Client: The target is a Halobacterial output domain-containing protein from unclassified Haladaptatus: MHTTNSPHETTNGSRSGERISQRVVLAVANRADVQVNELPPLYDFLDPDALNAVVRSNDADLELSFSFAGYRVTVESDGTVQVRQEA

The starting nanobody, numbered sequentially along the chain, is: QVQLQESGGGLVQAGGSLRLSCAASGGLIIDYNMGWFRQAPGKEREFVAASQAGRDILYYADSVRGRFTISRDNAKNTVYLEMNSLKPEDTAVYYCAASTSKSFLPASESNYDFWGQGTQVTVSS

Backbone model:
């Protein structure tokens, strides 16, 4: 059965957001010194469309900032992820 | 339908700080994406910052990153723009705007349905 997450899909926009969301989760897990599966779901804190809005070409000069797992996360238009502890 | 009124503008020295307020009436800010735009003389209006409805998600233009902070006070039905380390280039009329869009594009003026009248910020050297 080969119908789930088929490799025949060619949508690049979703993949850009998924790569950045993966960077976010990994960055927070590293900062918190925990495994990725110990973090809450990113979907509870962030819509995938928000990441796409920042990293799509022609959206240059934006920064996204949000709270996730007790950390302040920023994502720049070039895909740079920074994680700071919330006070 | 929501109506927006900005306040808190004025004259400030470079390096100084101001806090702008955007008071909403006729609707609750919790139901809207909220944004700040600015227009300097002879320039097109440009995006400054936005707060997405229903989530703690904030957007900033690169030119104000690290200096400006958007926030909400739902009890006062008011949105703020805290501006620090002000530069002469920040001189502009600042506008508050509200969007009902489910596909929010924070930097697109056409995404915003309601606009305030603006408040002048002047930063002298």
């Amino acid at each position: 059965m080969h119908t789930t997450n088929s490799p025949h899909e060619t949508t690049n926009g979703s993949r850009s957001g998924e790569r950045i969301s993966q960077r976010v989760v990994l960055a927070v897990a590293n900062r918190a010194d925990v495994q990725v599966n110990e973090l809450p779901p990113l979907y509870d804190f962030l819509d995938p469309d928000a990441l796409n809005a920042v990293v799509r070409s022609n959206d240059a000069d934006l920064e996204l900032s949000f709270s996730f797992a007790g950390y302040r996360v920023t994502v720049e238009s070039d895909g740079t992820v920074q994680v700071r502890q919330e006070a | 339908q929501v109506q927006l009124q900005e306040s808190g503008g004025g004259l400030v020295q470079a390096g100084g700080s101001l806090r702008l307020s955007c008071a909403a009436s006729g609707g609750l800010i919790i139901d809207y994406n909220m944004g700040w735009f600015r227009q300097a003389p002879g320039k097109e209006r440009e995006f400054v910052a936005a707060s997405q409805a229903g989530r703690d998600i904030l957007y900033y233009a690169d030119s104000v990153r690290g200096r400006f902070t958007i926030s909400r006070d739902n009890a006062k039905n008011t949105v703020y723009l805290e501006m620090n380390s002000l530069k002469p280039e920040d001189t502009a009329v600042y506008y508050c705007a509200a969007s009902t869009s489910k596909s929010f594009l924070p930097a697109s003026e056409s995404n915003y349905d309601f606009w305030g009248q603006g408040t002048q910020v002047t930063v002298s050297s």

Consultant: Every structure and binding effect here is a model's prediction, and none is an experimental finding.

Client: What happens with Q52N and L58N, both in the binder's CDR2?

Consultant: The pair comes out behind in the prediction. In the starting design, Q52 hydrogen-bonds to target D47 and L58 pairs backbone to backbone with target S65. The mutant cannot be placed reliably. Asparagine may be too short to reach D47, but either mutation could be responsible.

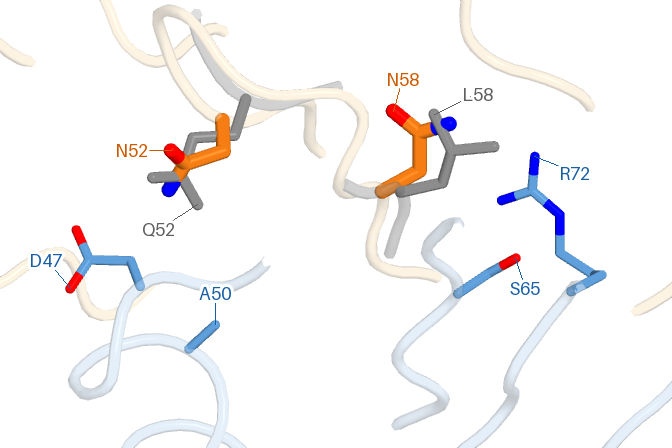
Q52N and L58N near target D47, A50, S65 and R72, with old side chains gray, new ones orange and target residues blue. In every panel, a dashed line is a polar contact in that particular model; the description keeps to bonds found in a majority of the models.

Client: How about D56W and Y59H in CDR2, with A107V in CDR3?

Consultant: This variant is less likely to bind, by the model. Originally, D56 forms a salt bridge with target R72, Y59 rests against target V54 and L64, and A107 grazes target L62. No dependable pose emerges, though losing a charge pair while shrinking an aromatic ring is a plausible cause.

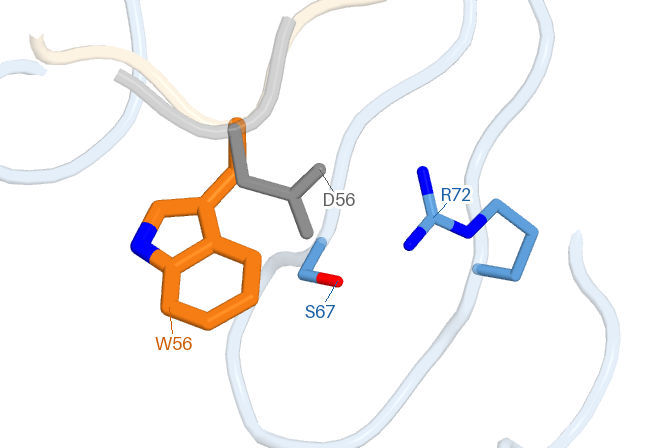
D56W, overlaid on the earlier pose, beside target S67 and R72.

Client: And L28T in CDR1 with P106G in CDR3?

Consultant: Together they are expected to enhance affinity, so this becomes the parent sequence. Position 28 has no lasting target contact either way, and 106 trades a faint touch on target L62 for one on A53. Its neighbors gain more: binder F104 settles against target A53 and L62, and binder A107 against L62. Glycine may let the loop rearrange, although neither mutation is tested alone.

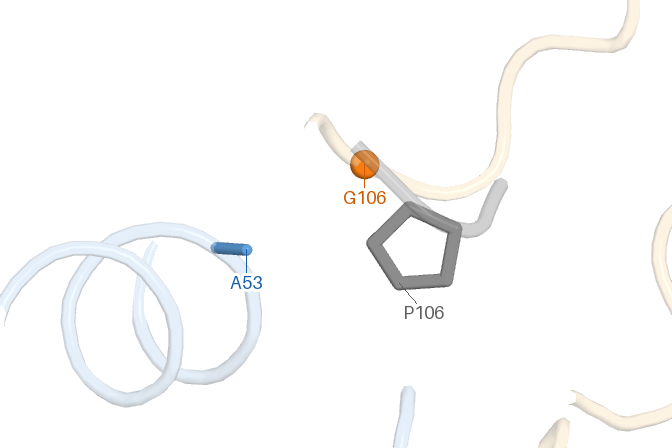
P106G near target A53, with the old binder overlaid on the new pose.

Client: What does F104L do in CDR3?

Consultant: It scores below the parent sequence. The phenylalanine lies against target A53 and L62, whereas the smaller leucine finds no stable partner. Binder R55 gains contact with target L46, but binder Q52 loses its hydrogen bond to target D47, and binder Y59 leaves target A50. In this version of the loop, leucine seems a poor substitute for the ring.

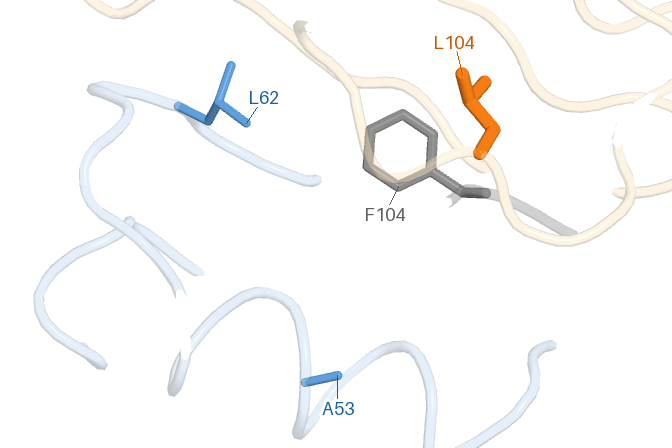
F104L with target A53 and L62.

Client: Suppose the step is Q52Y alone?

Consultant: That falls far behind in the prediction. The parent's glutamine hydrogen-bonds to target D47, while the tyrosine variant has no trustworthy placement. A rigid, bulky ring probably cannot fit where the slender amide does.

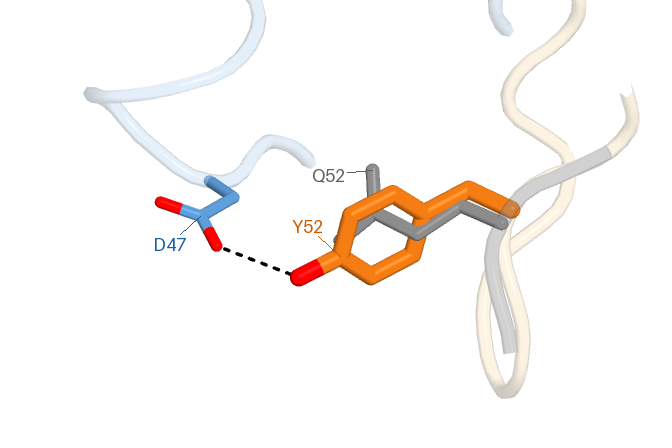
Q52Y beside target D47.

Client: What about Q52G, with S103D in CDR3?

Consultant: The model makes this one much less likely to bind, and leaves its pose unresolved. Glycine removes the side chain that bonds to target D47. Binder S103 sits at the fringe of target D47 and D49, so an aspartate there may be repelled. The two effects cannot be separated.

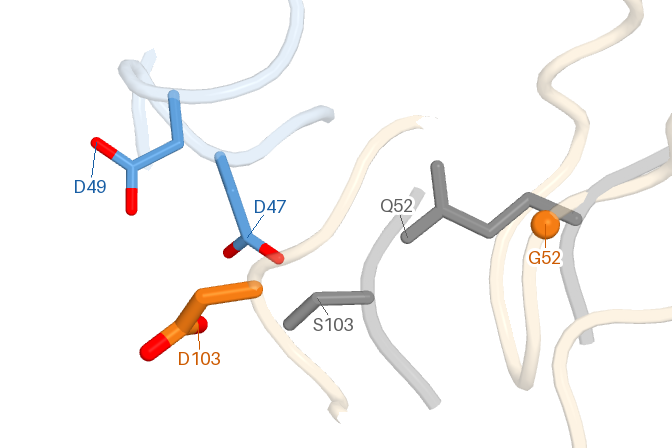
Q52G and S103D near target D47 and D49.

Client: How does I57V fare in CDR2?

Consultant: It comes out ahead in the prediction and is carried into the parent sequence. Isoleucine contacts target L46 and L64; valine keeps L46 and exchanges L64 for F66. Binder R55 also gains target L46, while binder F104 loosens from target L62. Trimming one carbon may let CDR2 sit more snugly on this hydrophobic patch.

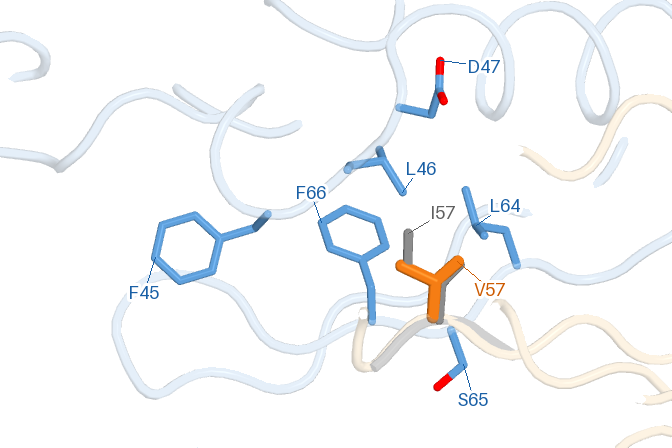
I57V among target F45, L46, D47, L64, S65 and F66.

Client: What if Q52A, L58M and A107M go in together?

Consultant: They are expected to reduce affinity sharply. Binder Q52 now only brushes target D47, and alanine loses even that. M58 preserves the backbone bond to target S65, and M107 lies against target L62 as A107 does. Such small contact changes do not explain so large a drop.

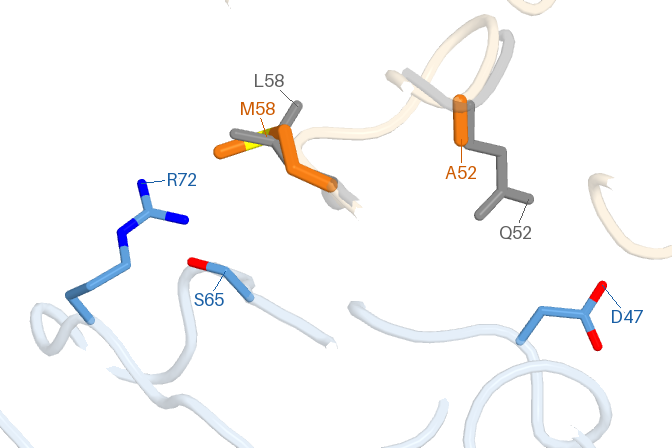
Q52A and L58M with target D47, S65 and R72.

Client: And D56V and Y59W, plus L105R in CDR3?

Consultant: The combination scores far below the parent sequence. There, D56 touches target S67 and pairs with R72, Y59 lies against target A50 and L64, and L105 has no consistent partner. The mutant's position is uncertain. Valine cannot form the salt bridge and tryptophan may crowd the tyrosine's site, so I suspect the CDR2 mutations, without proof.

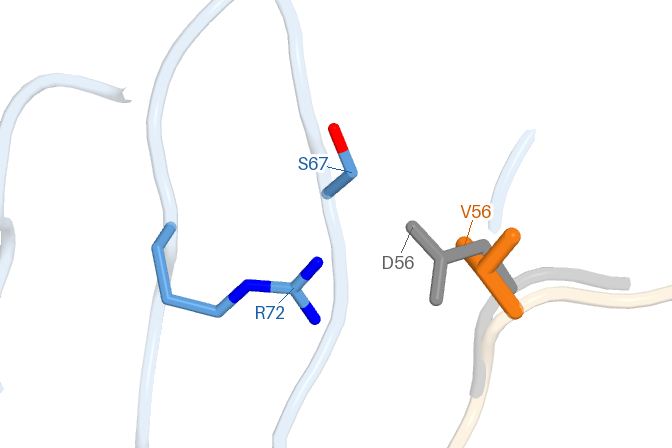
D56V, overlaid on the earlier pose, near target S67 and R72.

Client: What comes of V57I, Y59S and A107S?

Consultant: Binding becomes much less likely, by the model, which finds no convincing arrangement. All three positions make nonpolar contacts in the parent: V57 with target L46 and F66, Y59 with A50 and L64, and A107 with L62. Isoleucine at 57 is compatible with the starting pose, so the small polar serines are the likelier problem.

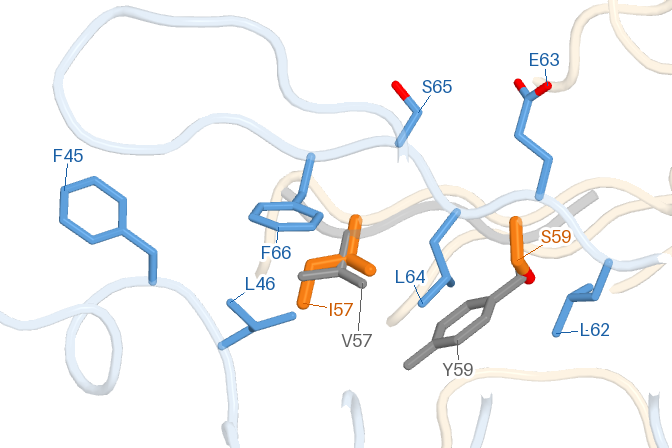
V57I and Y59S near target F45, L46 and L62 through F66.

Client: How about F104L with S108R, both in CDR3?

Consultant: This step lands behind in the prediction. F104 only skims target L62 in this parent, L104 holds no contact, and position 108 has none before or after. Binder R55 gains a hydrogen bond to the target Y43 backbone, binder D56 gains one to target S67, and binder L105 takes over target A50 from binder Y59. These gains leave the decline unexplained.

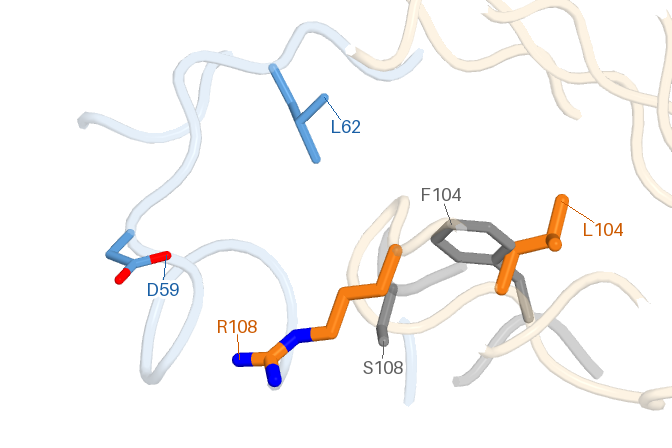
F104L and S108R with target D59 and L62.

Client: And F104L by itself, now that the parent has V57?

Consultant: It is expected to reduce affinity. The leucine exchanges a slight touch on target L62 for contact with A50 and V54. Binder V57 gains target L64, while binder Y59 loses target A50. Leucine can therefore reach the target's helix, but the contacts do not show why it fares worse.

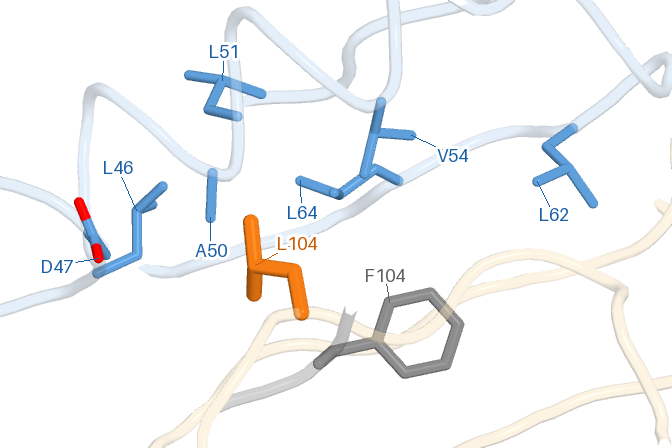
F104L among target L46, D47, A50, L51, V54, L62 and L64.

Client: What about S108R by itself?

Consultant: It scores about level with the parent sequence, which stays unchanged. Neither serine nor arginine engages the target persistently. Positive charge seems to offer little without a partner, even against an acidic target. This also points to F104L as the liability when the two are combined.

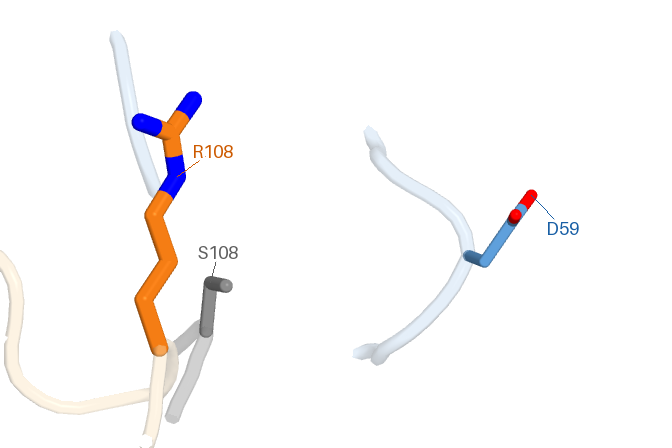
S108R with target D59.

Client: What do R55T and Y59R do in CDR2?

Consultant: They put the design far behind in the prediction, with no credible pose. Binder R55 hydrogen-bonds to the target D44 backbone and lies along F45 and L46, a span threonine is probably too short to cover. Y59R meanwhile brings charge to the nonpolar site by target A50 and L64. Either could be costly.

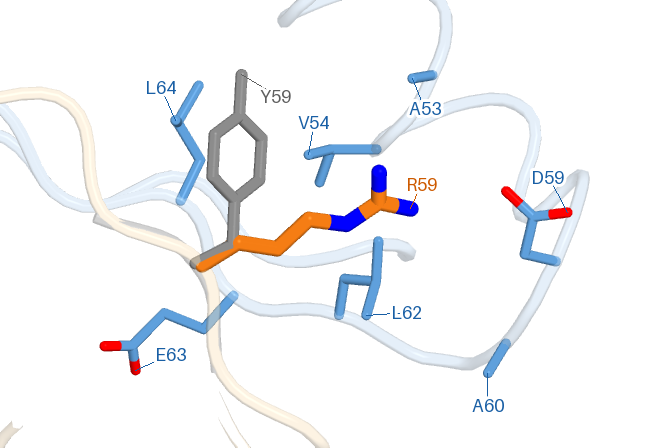
Y59R, overlaid on the earlier pose, near target A53, V54, D59, A60 and L62 through L64.

Client: And D56V, Y59P and F104V?

Consultant: A large loss of affinity is expected, and the binder's placement is unclear. The mutations remove the carboxylate that pairs with target R72, the ring against target A50 and L64, and the ring skirting target L62. Proline could also distort the backbone between binder L58 and Y60, both of which hydrogen-bond to the target's strand. No single culprit is isolated.

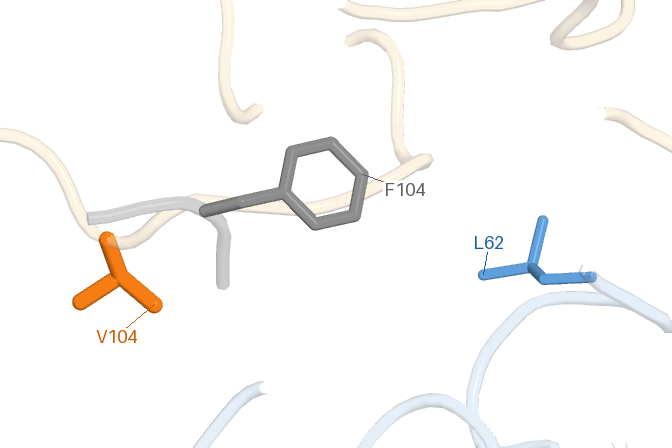
F104V, overlaid on the earlier pose, beside target L62.

Client: How does D56H with S103Y turn out?

Consultant: By the model, it is far less likely to bind. Histidine lacks the negative charge that binder D56 offers target R72, and tyrosine adds bulk where binder S103 just reaches target D47. Without a reliable mutant structure, both remain possible explanations.

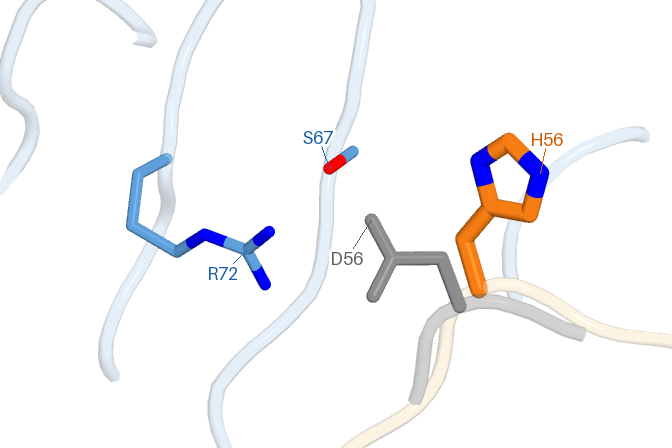
D56H beside target S67 and R72.

Client: What about Y59H alone?

Consultant: It scores far below the parent sequence. Tyrosine covers target A50 and L64, whereas the histidine variant has no well-defined pose. This isolates binder position 59 and suggests that a smaller, more polar ring cannot serve that hydrophobic surface.

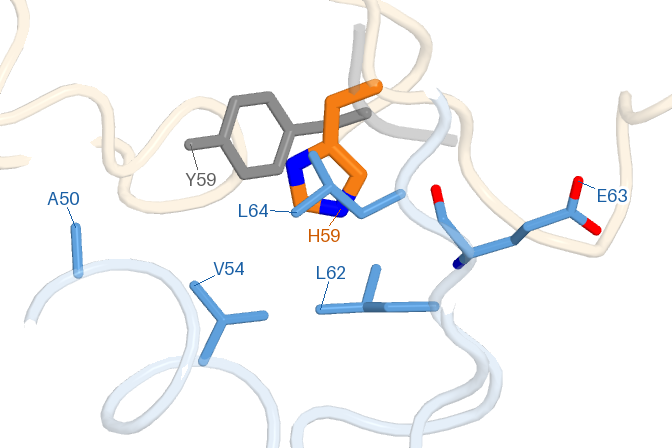
Y59H with target A50, V54, L62, E63 and L64.

Client: And F104L, L105R and G106P together in CDR3?

Consultant: The trio comes out ahead in the prediction and becomes the parent sequence. Position 104 moves from the edge of target L62 to lie against D47, D49 and A50. R105 forms a salt bridge with target D59, where L105 has no partner. The restored P106 gives up glycine's faint touch on that aspartate. Binder R55 also bonds to the target Y43 backbone and binder V57 gains target L64, while binder Y59 loses target A50.

Since F104L alone is unfavorable, its companions evidently matter. Proline may hold the loop in a shape that suits the leucine and arginine, but their shares are unknown.

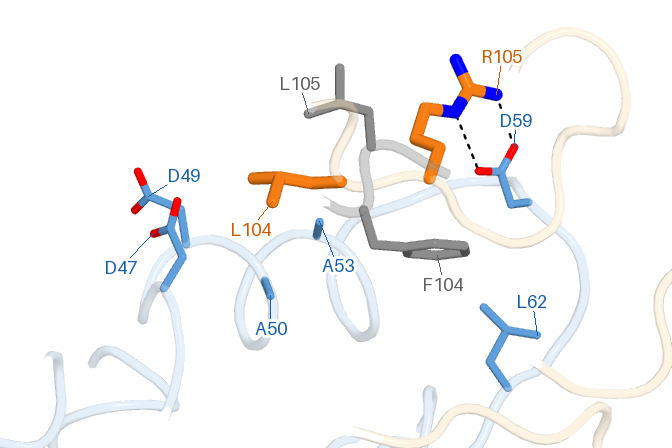
F104L and L105R near target D47, D49, A50, A53, D59 and L62.

Client: Which design is best overall?

Consultant: That one, which scores far above the start and has a confidently predicted interface. It carries L28T, I57V, F104L and L105R, with position 106 back to proline: QVQLQESGGGLVQAGGSLRLSCAASGGTIIDYNMGWFRQAPGKEREFVAASQAGRDVLYYADSVRGRFTISRDNAKNTVYLEMNSLKPEDTAVYYCAASTSKSLRPASESNYDFWGQGTQVTVSS

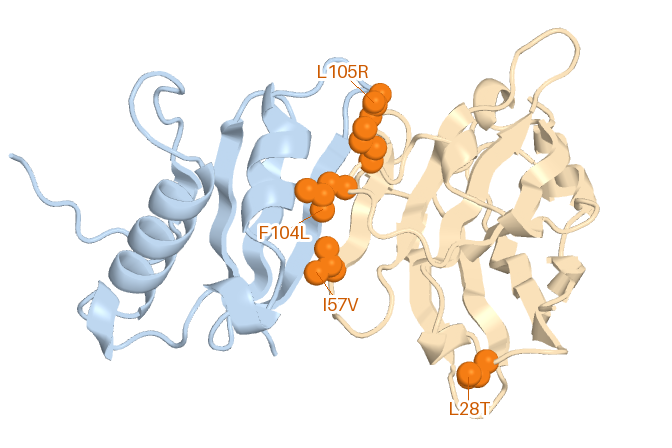
The final complex, with the target pale blue, the binder pale orange and side chains that differ from the start as orange spheres.

Client: So what does this target want from a binder?

Consultant: The predictions favor an interface built on CDR2 and the adjoining framework. The backbones of binder L58, Y60 and D62 hydrogen-bond to target S65, E63 and D61. Beside them, the target's hydrophobic surface suits a compact valine at binder 57, against L46 and L64, and tyrosine at binder 59, against V54 and L64. Binder F47 and A107 cover target L62.

Charges are favored where they have partners: binder D56 with target R72, binder R65 with target E63 and E76, and binder R105 with target D59. The long side chain of binder R55 lies along target F45 and L46 and bonds to the nearby backbone. In CDR3, leucine at 104 is favored only alongside R105 and P106.

The predictions argue against replacing binder Q52, although it makes no notable contact in the final design, or Y59. Every variant at either position falls behind, with Q52Y and Y59H doing so alone. Replacing binder R55, D56 or L58, or putting acid or bulk at 103, also looks risky, though that evidence comes only from combined mutations.